The target was a winged helix domain from a Rhodobacterales protein, annotated as LACTB2 winged helix domain-containing. Its site lay across a helical surface and the neighbouring strands and loops, and the binder was a nanobody.

Target sequence: MQEKSIINALLHVRAQIIRDRLDGLDHVNALLVARGVVPEAQHVPRKLAQRRDTARLALDALRSGPKRSSEVAAHAMAAAGLSEQKAKAIMYQALYNLHRRGLVAQDGKVWRLSSDKVAA

Starting nanobody: EVQLLESGGGLVQPGGSLRLSCAASGRTDGIVPMAWFRQAPGKERELVSEIGYDGGTNYADSVKGRFTISRDNSKNTLYLQMNSLKPEDTAVYYCNAYAFENDRLNEYWGQGTLVTVSS

Structure prediction before any mutation:
């Protein structure tokens, strides 16, 4: 199977996962990125531009434990199909905003959820 | 590390206008939010306005509709356009920025620029 055909098949599966709310979006995005295809080139979801949506994405990244800010950005690349530069921009801003609200804390090079401070 | 240099302060009459600038230099590639703070004599330092890398803005109630914050991300320069100035706006204005450096969030301050609104 030609490389172009493989990429097209992955893009088709990605569209189906989104449309039908199936599991596996992160995996398909990772496969596309590994082959040099950035799904953001097709569109950027409007919801991810809003501060509430970017805050939720950053919090989701930290749900499994503390992470470096670069790892939070990598989560956004996989989950939303963003370029590294775009993912860094929106995730770094989200971490700052959450930090100001007391919802995340910095411990050296890692960021973590604040166990005693949850937004109402 | 980041260095912040403010300019544009001075003496102005009530109702007048001033434009403050803050130039960021050094390791500026990780700057995320920038802000203006002010401190009037005998008062605590207060946030005037903040602007994120994403262009989202926030203003203190006392300056809404009169002050406009903006930034040029390509030059890492922050601006504050201050219109309809009142004597209550007299303060030292400080540039503030946060930047991620090696996954750490660091805070930086300028030395401040004095704004005096007086007839």
């Amino acid at each position: 199977m030609q490389e172009k055909s493989i990429i097209n098949a992955l893009l088709h599966v990605r569209a189906q996962i989104i449309r039908d709310r199936l599991d596996g979006l992160d995996h398909v995005n990772a496969l596309l990125v590994a082959r040099g295809v950035v799904p953001e080139a097709q569109h950027v979801p409007r919801k991810l531009a809003q501060r509430r949506d970017t805050a939720r994405l950053a919090l989701d990244a930290l749900r499994s434990g503390p992470k470096r800010s670069s790892e939070v950005a990598a989560h956004a690349m996989a989950a939303a199909g963003l370029s590294e530069q775009k993912a860094k921009a929106i995730m770094y801003q989200a971490l700052y905003n959450l930090h100001r609200r007391g919802l995340v804390a910095q411990d050296g090079k890692v960021w973590r959820l604040s166990s005693d401070k949850v937004a109402a | 590390e980041v260095q912040l240099l403010e300019s544009g302060g001075g003496l102005v009459q009530p109702g007048g206008s001033l434009r403050l600038s803050c130039a960021a230099s050094g390791r500026t590639d990780g700057i995320v939010p920038m802000a203006w703070f002010r401190q009037a004599p005998g008062k605590e330092r207060e946030l005037v306005s903040e602007i994120g890398y994403d262009g989202g803005t926030n203003y203190a109630d006392s300056v809404k509709g009169r002050f406009t914050i903006s930034r040029d991300n390509s030059k890492n320069t922050l601006y504050l356009q201050m219109n309809s100035l009142k004597p209550e706006d007299t303060a030292v204005y400080y540039c503030n920025a946060y930047a991620f450096e090696n996954d750490r969030l660091n805070e930086y301050w300028g030395q401040g620029t004095l704004v005096t609104v007086s007839s």

Every structure and outcome here was computed rather than measured, with the effect of each change inferred from how favourably its interface was predicted. Residues are numbered sequentially along each chain, without an antibody numbering scheme. Each mutant was made from, and compared with, the best design so far, which I call the parent.

In the starting model, the nanobody's CDR1 lay against target Tyr92, Gln93 and Tyr96. CDR2 reached Ala89, Gln93 and Tyr96 and formed salt bridges with Arg51 and Arg100. CDR3 ran from those target tyrosines across Leu95 and Trp111 to Arg68, Ser69, Ser70 and Lys109.

The Y53F mutant, in CDR2, was a better predicted binder and became the parent. Like the tyrosine, Phe53 rested against target Ala89 and hydrogen bonded to Gln93 through its backbone. The unchanged contacts do not explain the gain, though the hydroxyl had no evident partner, and a plain ring may better suit alanine's methyl group.

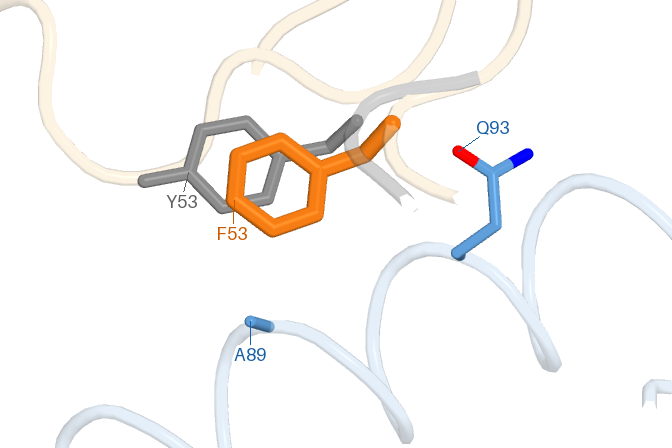
Y53F beside target Ala89 and Gln93, with the old side chain in gray, the new one in orange and target residues in blue, as in all the close-ups. Throughout, dashed lines are the polar contacts of just the one model drawn; the text counts only contacts that most of the models share.

F53R was predicted to be strongly deleterious. Where phenylalanine had covered target Ala89, arginine left the complex without a reliable model. A positive charge probably fits poorly on this small nonpolar patch, which has target Lys88 next to it.

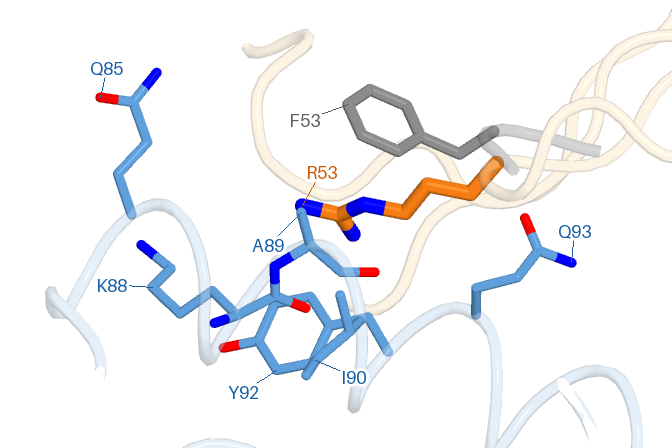
F53R laid onto the parent's pose, near target Lys88, Ala89, Tyr92 and Gln93.

D54S, one residue along, was predicted to bind worse. Nanobody Asp54 had formed a salt bridge with target Arg51, whereas the short, uncharged serine found no consistent partner. Losing the charge pair was the likely cost.

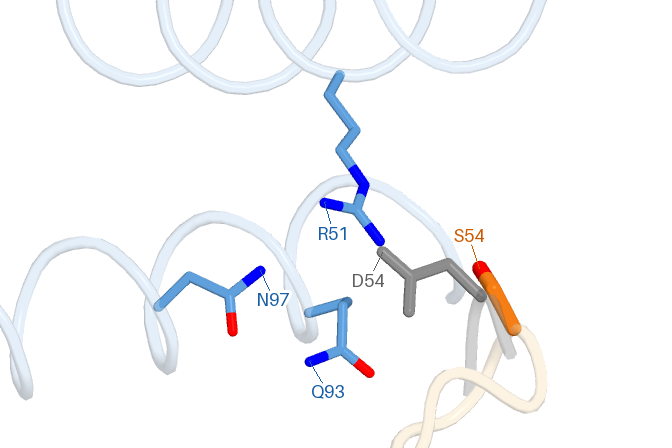
D54S with target Arg51, Gln93 and Asn97.

D54E also gave a poorer predicted binder. The longer acid left target Arg51, pairing with Lys86 and leaning against Ile90 instead, while nanobody Val32 lost contact with target Tyr96. In this parent, the new contacts apparently did not make up for the old.

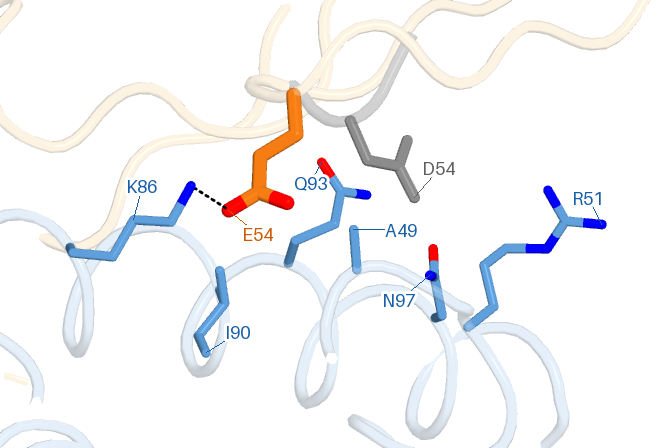
D54E among target Arg51, Lys86, Ile90 and Gln93.

The double mutant G52D and Y98R was predicted to bind worse, and the Y53F design remained the parent. In CDR2, Gly52 had only grazed target Gln93, while Asp52 sat against it and formed a salt bridge with Arg51. In CDR3, Arg98 lay against target Tyr96 as the tyrosine had. Losing the ring or crowding two acids into CDR2 could have outweighed the new salt bridge, but the changes were not tested apart.

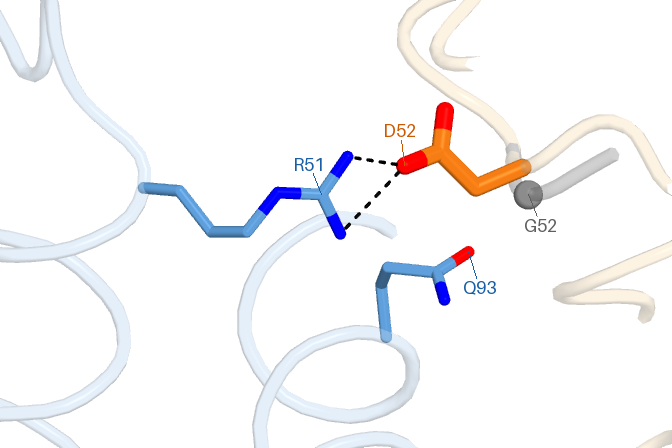
G52D with target Arg51 and Gln93.

P33N, in CDR1, was predicted to be beneficial and was carried forward. Proline had simply rested against target Tyr96, and asparagine kept that contact while adding a hydrogen bond to it. Nanobody Glu50 gave up its own hydrogen bond to Tyr96, and Leu105 gained contact with the ring. A small amide plausibly suits this spot, where a tyrosine and a glutamine both offer polar groups.

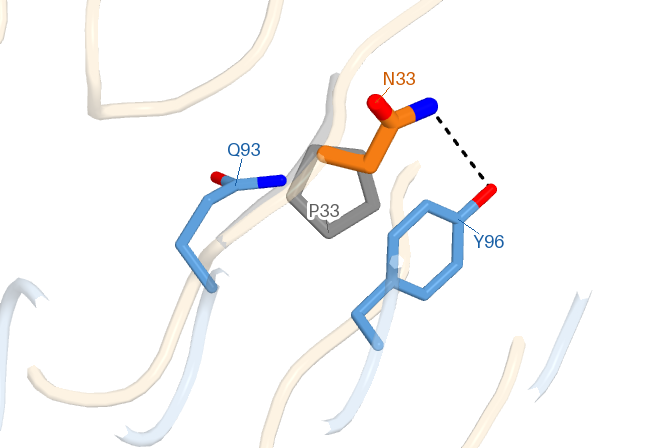
P33N beside target Gln93 and Tyr96.

G52S with F53L made a better predicted binder, and both changes entered the parent. Ser52 hydrogen bonded to target Arg51, which glycine had scarcely reached. Leu53 preserved the contact with Ala89 and the backbone hydrogen bond to Gln93, so those did not require a ring. Nanobody Asn33 also moved its hydrogen bond from target Tyr96 to Gln93. The serine's new bond is an attractive explanation, but neither change can take the credit alone.

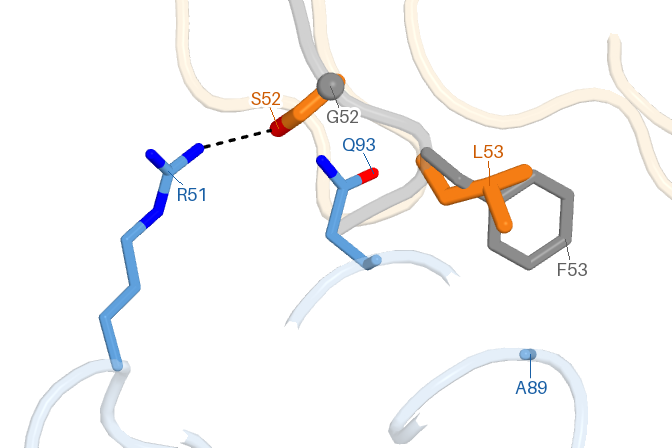
G52S and F53L with target Arg51, Ala89 and Gln93.

D54H was predicted to bind far worse. The parent's salt bridge to target Arg51 could not be made by histidine, and no dependable binding arrangement emerged. A bulky, largely neutral ring seems a poor substitute for an acid beside this arginine.

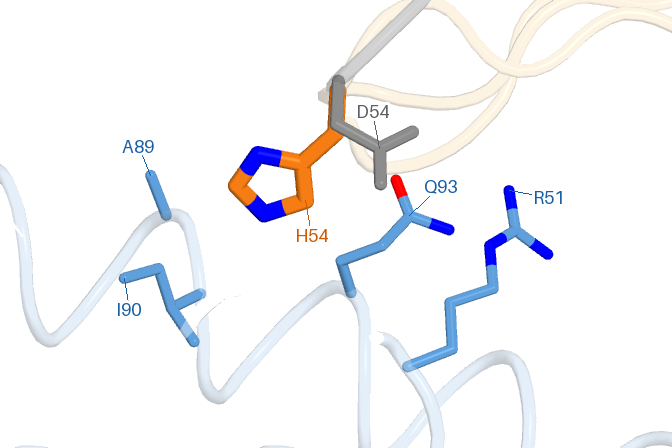
D54H superimposed on the parent's pose, with target Arg51, Ala89, Ile90 and Gln93.

D103E, in CDR3, was predicted to be neutral, so the aspartate stayed. Asp103 had lain against target Arg68 and Lys109, formed a salt bridge with Arg68, and hydrogen bonded to the side chains and backbone of Ser69 and Ser70. Glutamate kept everything except the salt bridge. That suggested the hydrogen bonds mattered more than the ion pair, consistent with the way exposed backbone amides and serine hydroxyls can cradle a carboxylate.

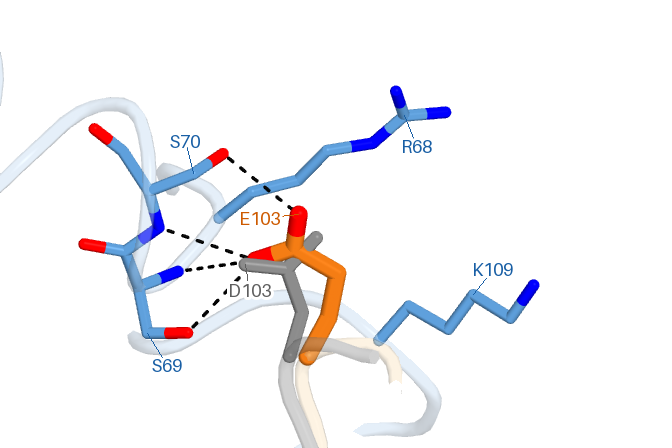
D103E at target Arg68, Ser69, Ser70 and Lys109, with the parent laid onto the mutant's pose.

D103Y produced a much poorer predicted binder. Tyrosine lay against target Arg68, Ser70 and Lys109, but made neither the salt bridge nor the hydrogen bonds to the serines. The nanobody shifted on the target, and its Asn33 lost the hydrogen bond to Gln93. Surface contact alone apparently could not replace the carboxylate.

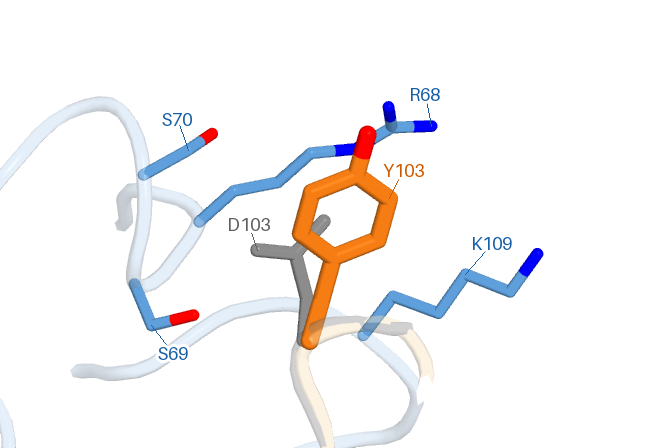
D103Y with target Arg68, Ser69, Ser70 and Lys109.

N102E with D103L was predicted to be strongly deleterious. Nanobody position 102 only brushed target Lys109, whether as asparagine or glutamate. Leu103 still touched Arg68 and Lys109 but lost all of the aspartate's polar interactions, and nanobody Asn33 switched its hydrogen bond from Gln93 back to Tyr96. The leucine is the likelier cause, although it was not isolated, and an acid placed next door did not rescue the design.

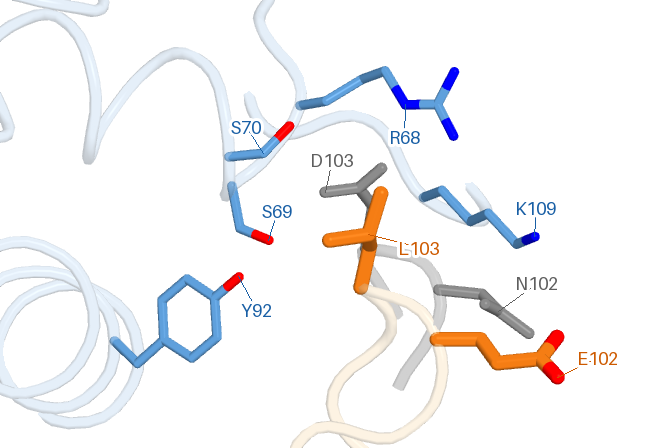
N102E and D103L near target Arg68, Ser69, Ser70 and Lys109.

D54E, now made in the parent carrying Asn33, Ser52 and Leu53, was predicted to bind about as well and was not adopted. Glutamate again gave up the salt bridge with target Arg51, this time only skimming Ile90 and Gln93, and nanobody Ser52 lost its hydrogen bond to Arg51 too. The contacts do not explain why these losses were tolerated. Retaining a negative charge near a basic surface may have helped, but the same change had been predicted to be deleterious earlier, so its effect seemed to depend on the surrounding sequence.

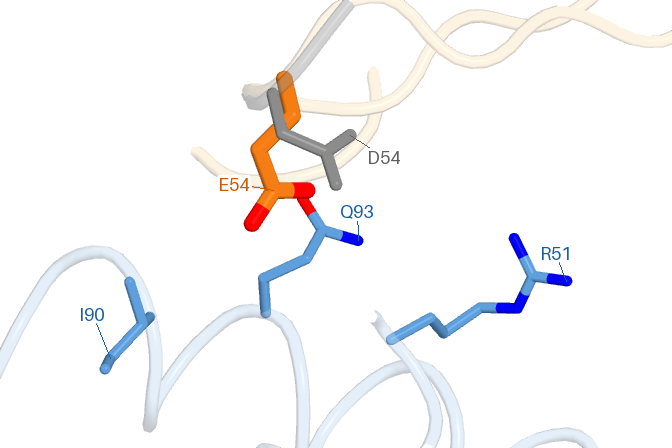
D54E in the later parent, with target Arg51, Ile90 and Gln93.

G30V, in CDR1, was predicted to bind better and became the parent. Glycine had made only glancing contact with target Tyr92, whereas valine nestled against both Tyr92 and Lys88. An aromatic ring and a lysine's hydrocarbon stem offer nonpolar surface, and covering it probably accounted for the gain.

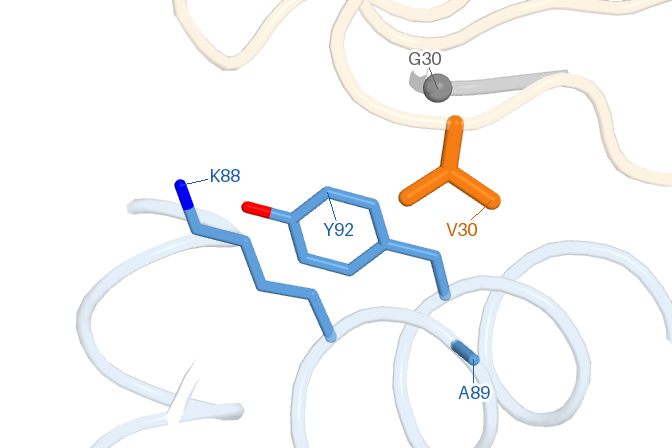
G30V beside target Lys88, Ala89 and Tyr92.

D103T was a far poorer predicted binder. With the aspartate's network at target Arg68, Ser69 and Ser70 removed, the nanobody could not be placed with confidence. Threonine can hydrogen bond, but a short, uncharged hydroxyl was apparently no replacement for a carboxylate.

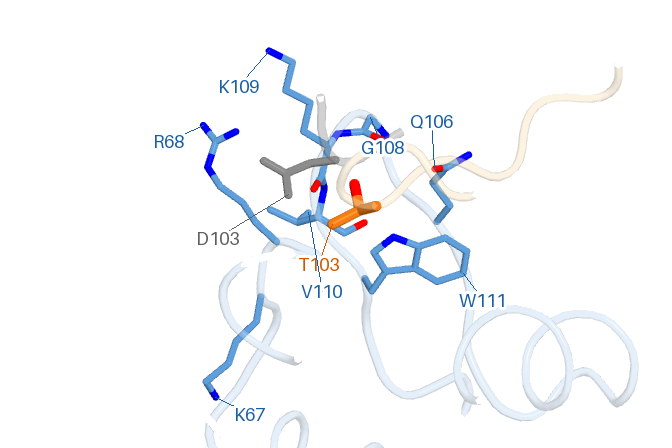
D103T laid onto the parent's pose, near target Arg68, Gly108, Lys109 and Trp111.

F100S with R104L, both in CDR3, was predicted to bind much worse. In the parent, Phe100 sat among target Ser69, Tyr92, Leu95 and Trp111, while Arg104 lay along Gly108 and Lys109 and hydrogen bonded to the Gly108 backbone. The mutant gave no trustworthy complex. Serine would leave the phenylalanine's largely hydrophobic pocket empty, and leucine has no polar group for hydrogen bonding, so either could have contributed.

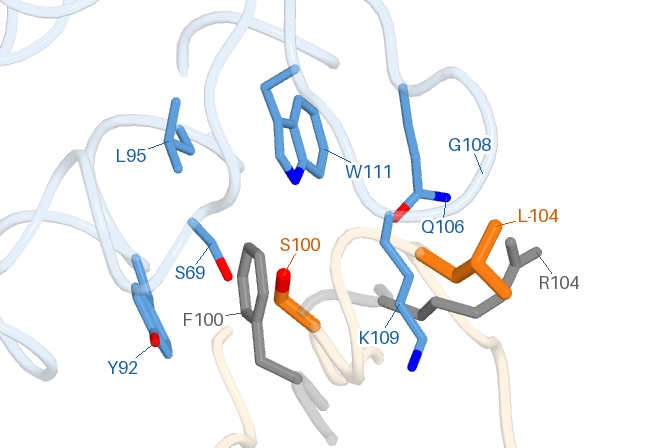
F100S and R104L overlaid on the parent's pose, with target Tyr92, Leu95, Gly108, Lys109 and Trp111.

F100P with L105Y was likewise predicted to be highly deleterious. Besides removing the ring at position 100, it replaced nanobody Leu105, which had contacted target Tyr96 and Trp111 and hydrogen bonded to Gln106 through its backbone. Again the model was too uncertain to read new contacts from. Proline could underfill the pocket and distort the loop, and tyrosine could crowd the leucine's space, but these effects cannot be separated.

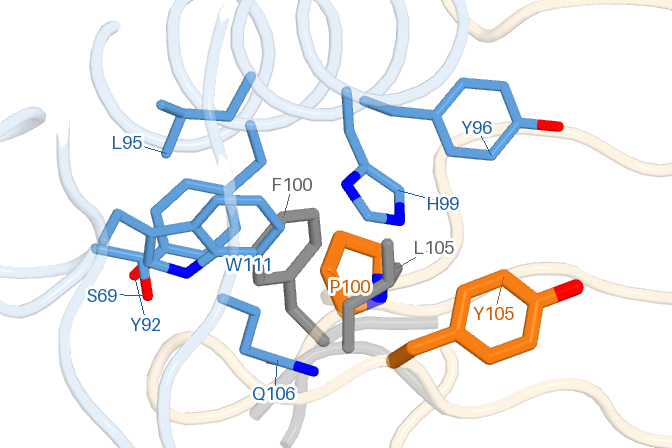
F100P and L105Y placed on the parent's pose, among target Tyr92, Leu95, Tyr96, Gln106 and Trp111.

E50W, at the start of CDR2, was predicted to bind far worse. Glu50 had formed a salt bridge with target Arg100, which tryptophan hardly touched, and nanobody Asn33 lost its hydrogen bond to Gln93. The lost charge and the added bulk may both have been to blame.

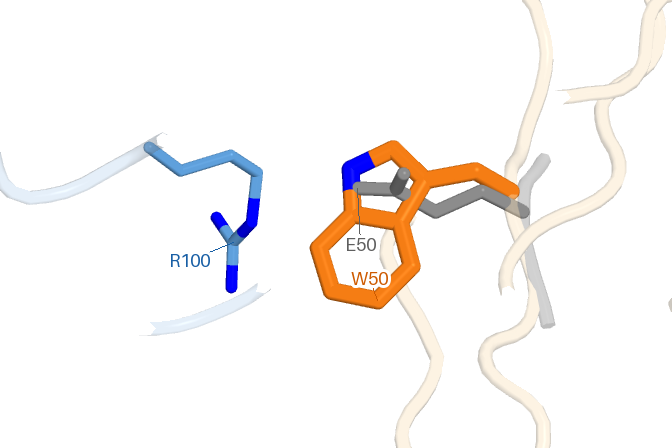
E50W beside target Arg100.

R104H was predicted to be neutral, and the parent kept its arginine. Histidine retained the contact with target Gly108 and the hydrogen bond to its backbone, losing only the contact with Lys109. Neither that contact nor a full positive charge appeared essential here.

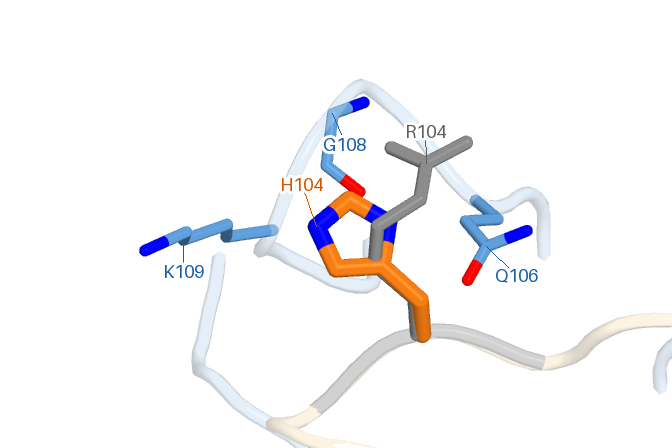
R104H with target Gln106, Gly108 and Lys109.

The best design overall was the G30V mutant, which carried G30V, P33N, G52S and Y53L relative to the start, the leucine having arrived by way of phenylalanine. It was predicted to bind far better than the starting nanobody, and its interface was modelled with confidence.

Final nanobody: EVQLLESGGGLVQPGGSLRLSCAASGRTDVIVNMAWFRQAPGKERELVSEISLDGGTNYADSVKGRFTISRDNSKNTLYLQMNSLKPEDTAVYYCNAYAFENDRLNEYWGQGTLVTVSS

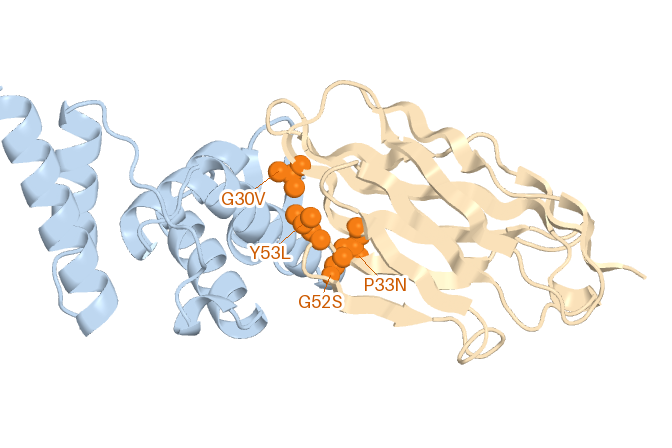
The final complex, with the target in pale blue, the nanobody in pale orange and the side chains that differ from the start as orange spheres.

For this target, the predictions favoured acids facing its basic and polar groups, with hydrophobic side chains covering its aromatic centre. Nanobody position 103 needed a carboxylate, Asp or Glu, for target Ser69 and Ser70, while Glu50 paired with Arg100 and Asp54 with Arg51. Phe100 and Leu105 occupied the surface around target Trp111, and Tyr98 lay against Tyr96. All three looked worth keeping, although each was changed only alongside another residue. Nanobody position 104 accepted Arg or His, both able to hydrogen bond to the target's Gly108 backbone.

The predicted gains came in CDR1 and CDR2: a small hydrophobe at position 30 against target Lys88 and Tyr92, an amide at 33 beside Gln93 and Tyr96, and a nonpolar side chain at 53 over Ala89, with leucine there accompanied by serine at 52. The predictions argued against arginine at 53, tryptophan at 50, and uncharged replacements for the acids at 54 and 103.